# Reshaping an antibody Fv against a putative pterin-4-alpha-carbinolamine dehydratase

The target is a putative pterin-4-alpha-carbinolamine dehydratase from Christiangramia forsetii. The site consists mostly of beta strands and adjoining loops, with several acidic side chains.

Target sequence: MMNKLSEEEIQDKLKKFDGWTYAKKSIHTSFQFENFKEAFTVMTRIAFEAEAQQHHPNWGNVFNELEISLSTHDADGVTEKDFKLARAIEDIVESTN

Starting Fv: VH: QVQLVQSGAEVKKPGASVKVSCKGSGYFIFTHDIHWVRQAPGQRLEWIGEILIIADETKYNQKFKGRVTLTVDISASTAYMELSSLRSEDTAVYYCARLFQQTGIMIWGQGTLVTVSS VL: DVVMTQSPLSLPVTPGEPASISCRSSQSLLKSKGNYRLNWYLQKPGQSPQLLIYGASKRYSGVPDRFSGSGSGTDFTLKISRVEAEDVGVYYCMQSVETPFTFGQGTKVEIK

The two are predicted to dock like this:
């Protein structure tokens, strides 16, 4: 599959991504920040990056908790686009510290 | 913030089963990773298992496999741990906990004392 | 299973004095990119364990800055710069790099 990654390929990539899980045709992660302001700041930065990449997360926020799921709708699964955005999310969280 | 509130203390006889509940103060969403840990008097903390809701997956400590069952009622935002064939050695405080995958932050419920005595 | 070894197991302290607790693992706790899956907890009498430090060195929200964590690889340290009466209890390290998650034996900190 040129775009859709196999589960083996996904699990191999996840060995290098701290704290992400593959399930239900998506990769998932969760964060807890110190407060809502920090959660919202991180979400805002992710939103700008997602728009730049034209690839957007399925996510939810309650107070200082943020949960993110990434998949590629047109591929009905996970693609390199999902991992590209996941890397950007990791970089944003690391740099906002 | 999700807080975990556990069911009350239980007294059981050897051979019985116990089912401890763990309710989230908000609601569970599919990415919750709920762990169970126990602490017998004077003993070190001991991991029992986990249920990862999004993957519909459970993992059990080999020590408890065959006697423990972890389940979730998503609509009630409640996780359950059932331990069967109870022995006096199972007397302990049982904790549920939520793991946040990116950081390894793990936040615990208040604990449930289970006493197994004849 | 990853074996976690704490020392000392009993630590009598005088208020205002520093304290240091060691935790050693049987294998590296590095998850990825310098991220260690090592937590420190304080269990006060009659309470559940409370998170103090995650990622080996990061203070959890609301934890006083007199608590600090350090270390890498297999050797980790929790330090309390000035022990206060409210700091008494049992301290545990926990690894979450692989299941089963495992804990140190605990270090009982008490006022002498």

All structures and binding outcomes here are computed predictions, and none comes from an experiment. Numbering runs sequentially along each chain rather than following an antibody scheme.

At the start, heavy-chain Arg98 forms salt bridges with target Glu65 and Glu67, while the neighboring CDR-H3 residues lie along target Thr29 to Gln32. CDR-H2 rests on the target around Ala23, and CDR-L1 meets its Asp18. Each variant is built on and compared with the working design, meaning the best one so far.

## 1. Heavy-chain I54N and F100H

With I54N in CDR-H2 and F100H in CDR-H3, predicted binding is far weaker. The isoleucine originally rests against target Ala23, Lys24 and His28, and the phenylalanine against target Phe31, Gln32 and Glu65. Making both patches more polar may cost packing, but the variant has no reliable pose to check. The start remains the working design.

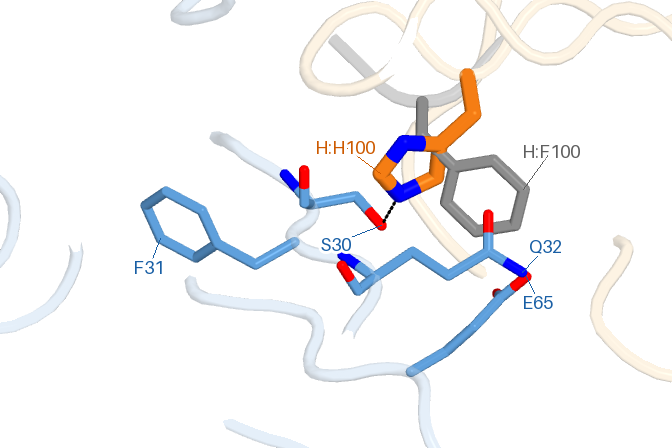
Heavy-chain F100H, with the old side chain in gray, the new one in orange, and target Ser30, Phe31, Gln32 and Glu65 in blue. Each close-up shows one of several predicted models, with close polar atoms joined by dashes; the text goes by what most predictions agree on, which may be fewer bonds.

## 2. Heavy-chain R98A and F100Y

Combining R98A and F100Y in CDR-H3 increases predicted affinity, and both swaps are kept. Alanine gives up the salt bridges to target Glu65 and Glu67, while tyrosine keeps a ring against target Gln32 and adds a hydrogen bond to it. The pose also shifts, so neither swap can take the credit alone.

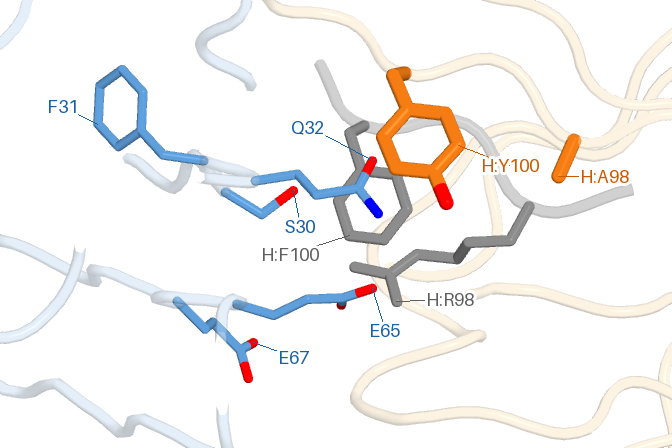
Heavy-chain R98A and F100Y near target Gln32, Glu65 and Glu67.

## 3. Heavy-chain I105K

I105K in CDR-H3 leaves predicted affinity about the same. Isoleucine has no lasting target contact, whereas lysine hydrogen-bonds to target Gln32. That bond may only repay the cost of taking the lysine partly out of water. The working design stays as it is.

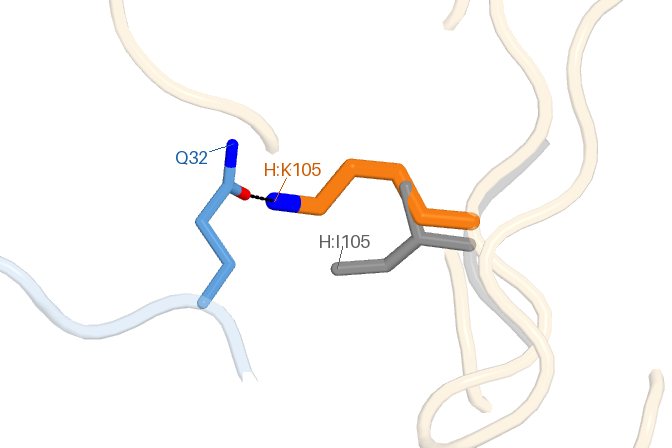
Heavy-chain I105K beside target Gln32.

## 4. Heavy-chain Q101R

The CDR-H3 variant Q101R is predicted to bind worse and is dropped. Glutamine sits against target Gly19 and hydrogen-bonds to Thr21, but arginine only grazes those residues and Trp20. The longer, charged side chain seems a poorer fit here.

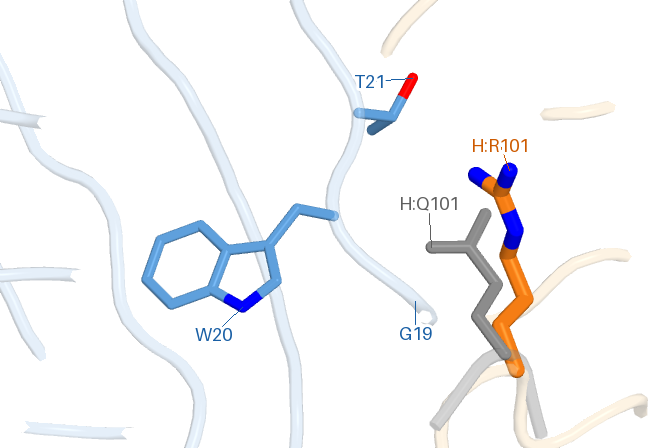
Heavy-chain Q101R with target Gly19, Trp20 and Thr21.

## 5. Heavy-chain T31F and I105K

Predicted affinity decreases when T31F in CDR-H1 accompanies I105K, so the pair is set aside. Phenylalanine leans on target Glu67 as threonine does, and lysine again bonds to target Gln32, but heavy-chain Ile54 loses target Thr21. Since I105K alone is neutral, the bulky ring is the likely burden in this background.

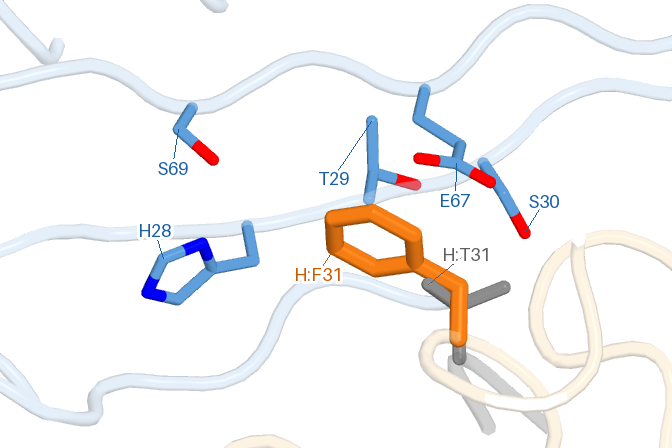
Heavy-chain T31F among target His28, Thr29, Ser30, Glu67 and Ser69.

## 6. Heavy-chain T31F, A98R and I105K

Together, T31F, A98R and I105K are predicted to stabilize the complex, and all three enter the working design. Where alanine has no partner, arginine bridges to target Glu65 and Glu67 and hydrogen-bonds to Ser30. The phenylalanine now reaches target His28 as well as Glu67, and the lysine bonds to target Gln32.

Only A98R separates this variant from the previous one, so the arginine accounts for the difference, probably by placing a positive charge beside the glutamates.

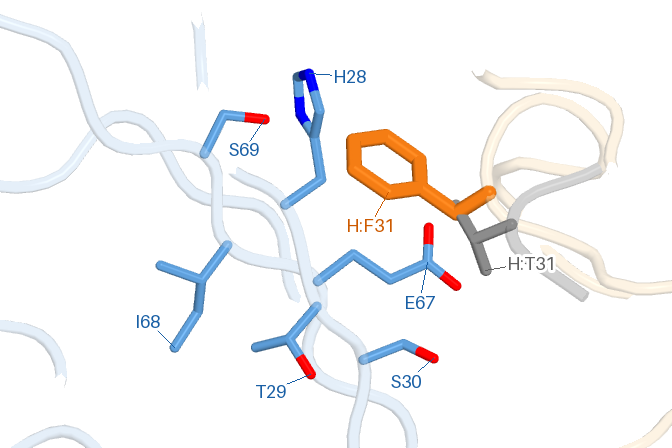
Heavy-chain T31F facing target His28 to Ser30 and Glu67 to Ser69.

## 7. Heavy-chain F28N and L52D

Pairing F28N in CDR-H1 with L52D in CDR-H2 sharply decreases predicted affinity, and neither is kept. The phenylalanine's packing against target Gly60 and Glu67 disappears, as does the leucine's faint contact with target Thr21. Neither replacement finds a steady partner. An unpaired charge at the interface may be costly, though the aspartate is not tested alone.

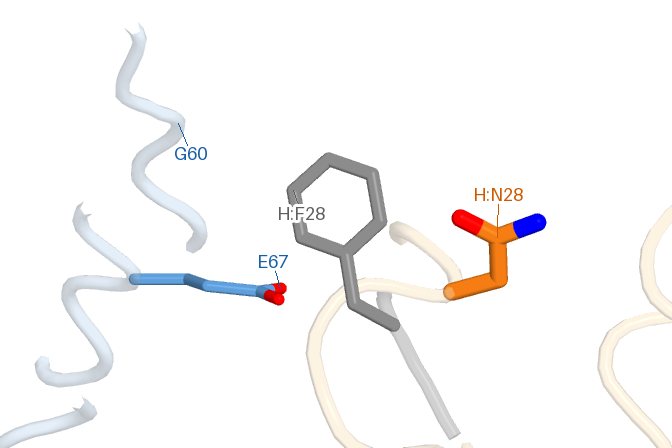
Heavy-chain F28N near target Gly60 and Glu67.

## 8. Light-chain R37W

With R37W in CDR-L1, the Fv is predicted to bind more tightly, and the swap carries forward. By this stage the arginine no longer pairs with target Asp18, and tryptophan makes no stable target contact either. The benefit may come from repositioning the loop: the backbone of light-chain Ser32 now bonds to target Asp18, and light-chain Lys33 forms a salt bridge with Glu90 on a target helix.

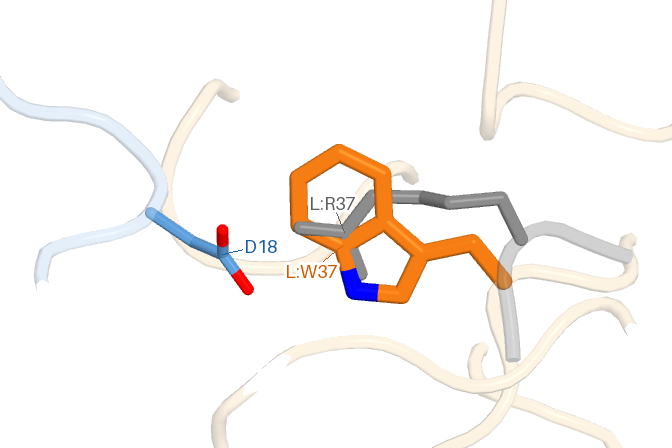
Light-chain R37W and target Asp18.

## 9. Heavy-chain Y100G

Y100G in CDR-H3 is predicted to destabilize the complex. Tyrosine both rests against and hydrogen-bonds to target Gln32, and glycine does neither. Losing the side chain may also leave the loop more flexible, which would make it costlier to order on binding. Tyrosine stays.

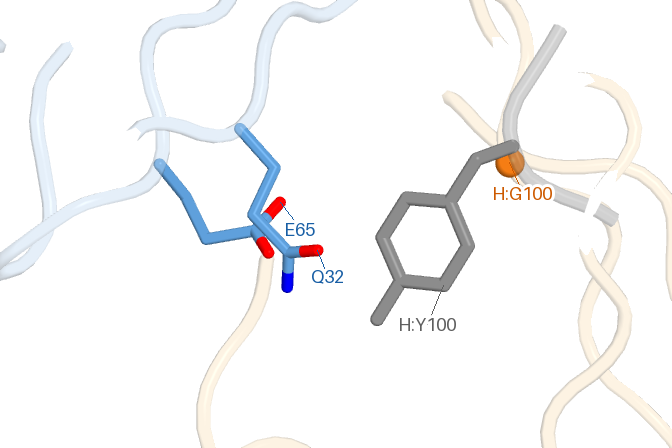
Heavy-chain Y100G beside target Gln32 and Glu65.

## 10. Heavy-chain F28H and R98T

The variant carrying F28H and R98T is predicted to bind more weakly and is discarded. Phenylalanine's broad contact with target Gly60 to Val62, Glu65 and Glu67 gives way to a backbone hydrogen bond to Glu67. Threonine cannot replace the arginine's salt bridge to target Glu65. That lost charge is a plausible cause, but the two effects are not separated.

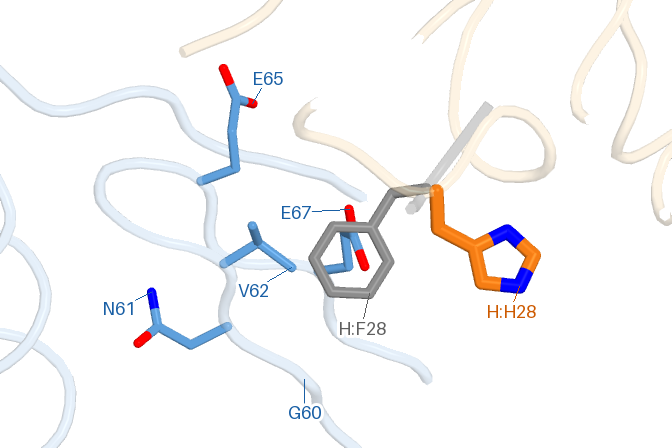
Heavy-chain F28H with target Gly60, Asn61, Val62, Glu65 and Glu67.

## 11. Heavy-chain F30E

Predicted binding is stronger with F30E in CDR-H1, which joins the working design. Phenylalanine lies against target Lys24, while glutamate shows no persistent contact in this model, so the contacts do not explain the gain. Later models do show it in a salt bridge with that lysine, which hints at favorable charge pairing.

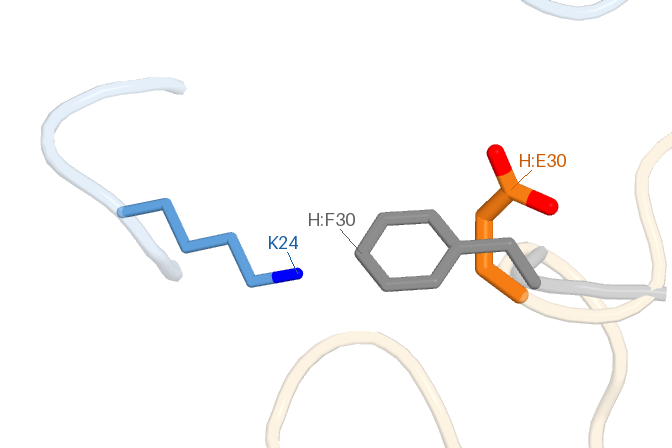
Heavy-chain F30E next to target Lys24.

## 12. Heavy-chain F28N and H32G

F28N and H32G, both in CDR-H1, increase predicted affinity and are retained. Asparagine trades the ring's broad packing for a backbone hydrogen bond to target Glu67. Neither the histidine nor the glycine engages the target steadily, but heavy-chain Phe31 gains target Thr29 and Ser30, and heavy-chain Val2 meets target Glu65.

Glycine may let the loop settle differently against the strands. F28N also appears in variant 7, so its effect has to be read alongside its companion swap and background.

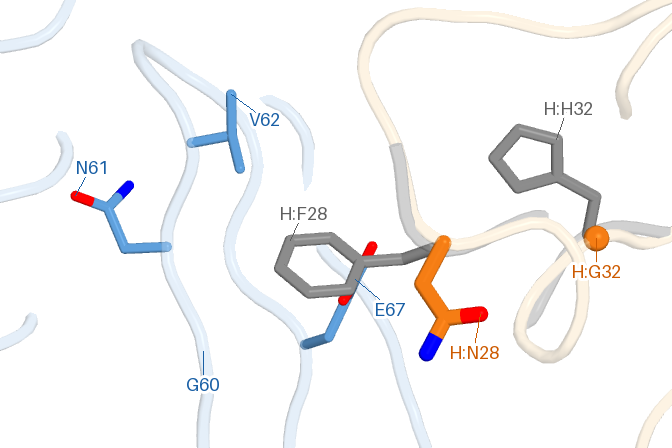
Heavy-chain F28N and H32G near target Gly60, Asn61, Val62 and Glu67.

## 13. Heavy-chain G32A, D33Y and Q101R

With G32A and D33Y in CDR-H1 plus Q101R in CDR-H3, the Fv is predicted to bind far worse. Alanine adds no contact, tyrosine merely brushes target Thr21, and arginine sits on target Gly19 as glutamine does. Meanwhile heavy-chain Asn28 loses its backbone bond to target Glu67, and heavy-chain Glu30 its salt bridge to target Lys24. Added bulk may be disturbing CDR-H1. None of the swaps is kept.

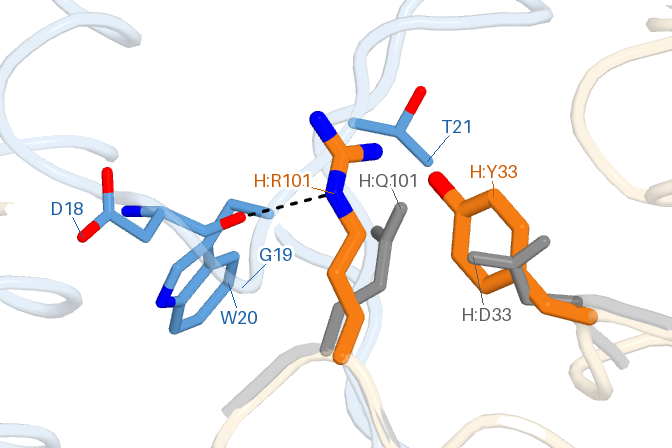
Heavy-chain D33Y and Q101R with target Asp18 to Thr21.

## 14. Heavy-chain R98S

R98S alone decreases predicted affinity, so arginine stays in CDR-H3. The short, neutral serine loses both the salt bridge to target Glu65 and the hydrogen bond to target Ser30. Heavy-chain Phe31 also comes off target Thr29 and Ser30, suggesting that the arginine supports nearby packing.

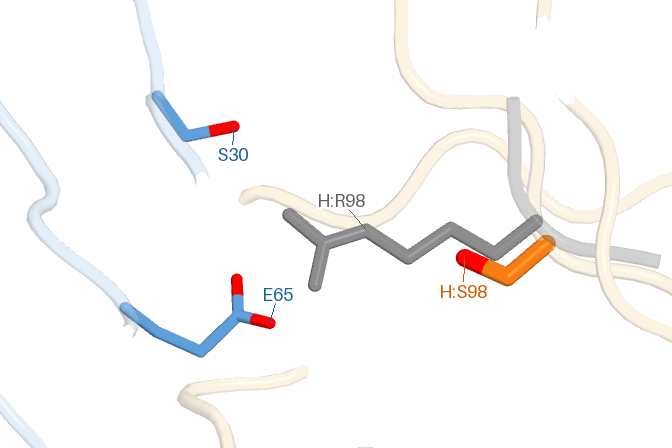
Heavy-chain R98S near target Ser30 and Glu65.

## 15. Light-chain S61R

Predicted binding is essentially unchanged by S61R in CDR-L2. Serine only skims target Glu34, whereas arginine hydrogen-bonds to its backbone. A bond to this outlying loop probably competes with water and adds little. The swap is not adopted.

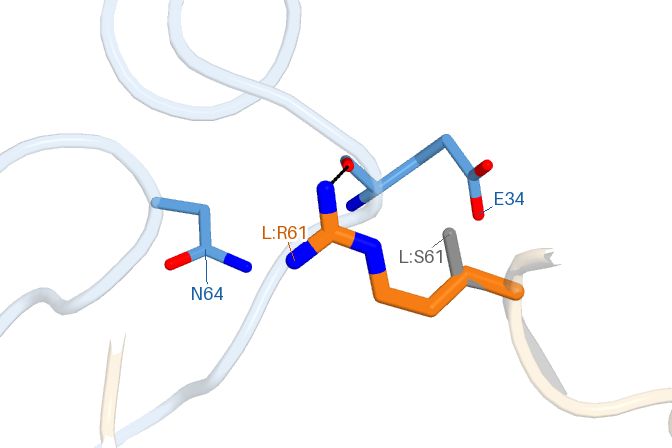
Light-chain S61R with target Glu34 and Asn64.

## 16. Light-chain S32N

S32N in CDR-L1 makes no clear difference to predicted affinity. Serine already hydrogen-bonds to target Asp18, and asparagine keeps that partner while also reaching the backbone of target Lys15 and Phe17. The contacts do not explain why this richer network brings no gain. The working design keeps serine.

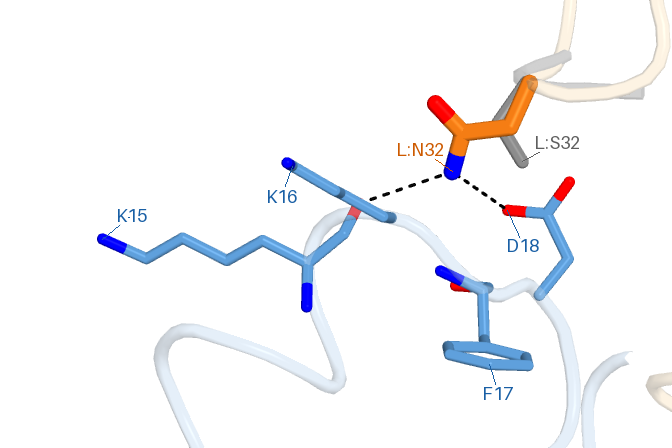
Light-chain S32N alongside target Lys15 to Asp18.

## 17. Heavy-chain I54Y

I54Y in CDR-H2 is predicted to destabilize the complex severely and is rejected. Isoleucine fits against target Thr21, Ala23 and His28. Tyrosine keeps the latter two, touches Lys24 and hydrogen-bonds to Ser26, but leaves Thr21. Heavy-chain Leu52 and Phe31 lose packing too, so the larger ring may be pushing its neighbors off the strands.

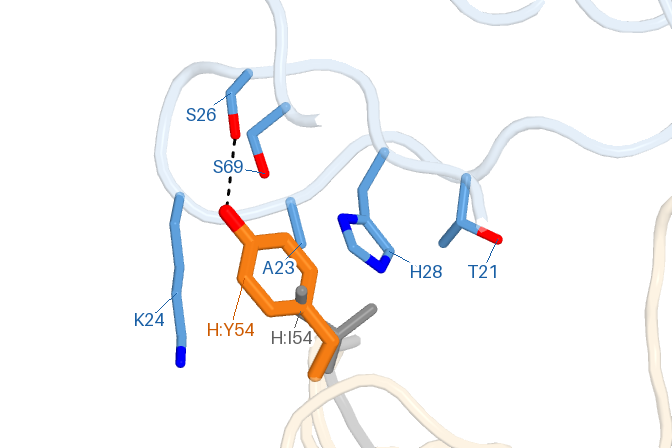
Heavy-chain I54Y among target Thr21, Ala23, Lys24, Ser26 and His28.

## 18. Heavy-chain G26R and F31T

Predicted binding is weaker with G26R and F31T in CDR-H1, and the working design is unchanged. Like the glycine, the arginine hardly reaches target Val62 and Glu65. Threonine keeps target Glu67 but gives up the ring's contact with target His28, Thr29 and Ser30. That lost packing is the likelier cause, although the swaps are not tested separately.

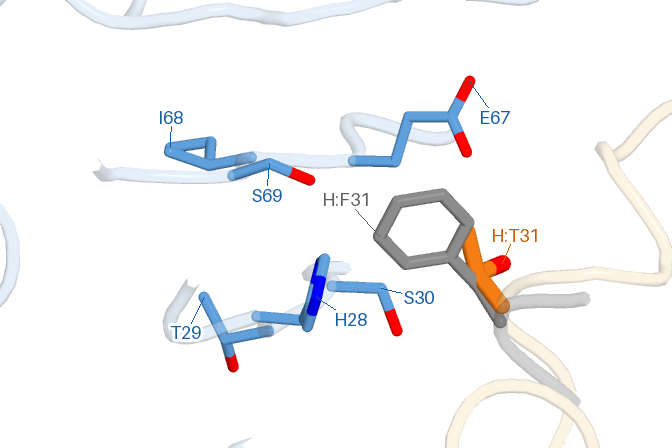
Heavy-chain F31T facing target His28 to Ser30 and Glu67 to Ser69.

## The resulting design and what the target wants

The best design overall is variant 12, which is predicted to bind far better than the start and has a confidently modelled interface. It carries heavy-chain F28N, F30E, T31F, H32G, F100Y and I105K, plus light-chain R37W.

Final Fv: VH: QVQLVQSGAEVKKPGASVKVSCKGSGYNIEFGDIHWVRQAPGQRLEWIGEILIIADETKYNQKFKGRVTLTVDISASTAYMELSSLRSEDTAVYYCARLYQQTGKMIWGQGTLVTVSS VL: DVVMTQSPLSLPVTPGEPASISCRSSQSLLKSKGNYWLNWYLQKPGQSPQLLIYGASKRYSGVPDRFSGSGSGTDFTLKISRVEAEDVGVYYCMQSVETPFTFGQGTKVEIK

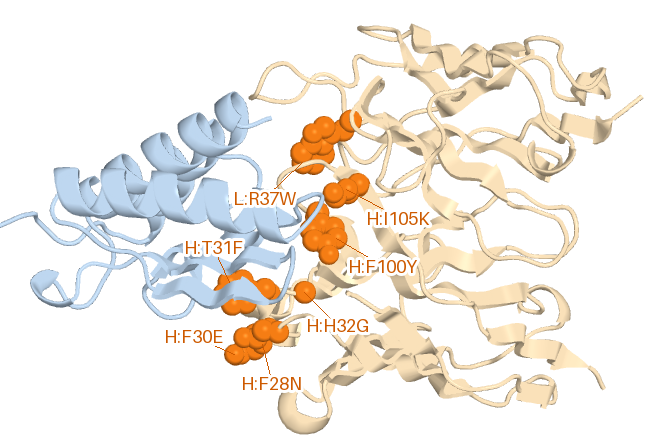
The whole final complex, with the target in pale blue, the Fv in pale orange and side chains that differ from the start as orange spheres.

At the center, the predictions favor a long, positive side chain at heavy-chain 98 to reach target Glu65 and Ser30, and a hydrogen-bonding aromatic at heavy-chain 100 against target Gln32. Heavy-chain Phe31 covers the adjacent strand surface, though it appears in favored designs only alongside that arginine. Compact aliphatic residues at heavy-chain 52 and 54 suit the patch around target Thr21, and glutamine is preferred to arginine at heavy-chain 101.

Around the edge, the favored models pair opposite charges: heavy-chain Glu30 with target Lys24, and light-chain Lys31 and Lys33 with target Asp18 and Glu90, respectively. They also favor light-chain Trp37 and the heavy-chain Asn28 and Gly32 pair, possibly for their effects on loop shape.

Extra hydrogen bonds at the rim bring little predicted benefit. The predictions argue against stripping the side chain from heavy-chain 98 or 100 in this design and against a bulky ring at heavy-chain 54. From combined swaps only, they also disfavor small polar replacements at heavy-chain 52 and 54 and added bulk at heavy-chain 32 and 33.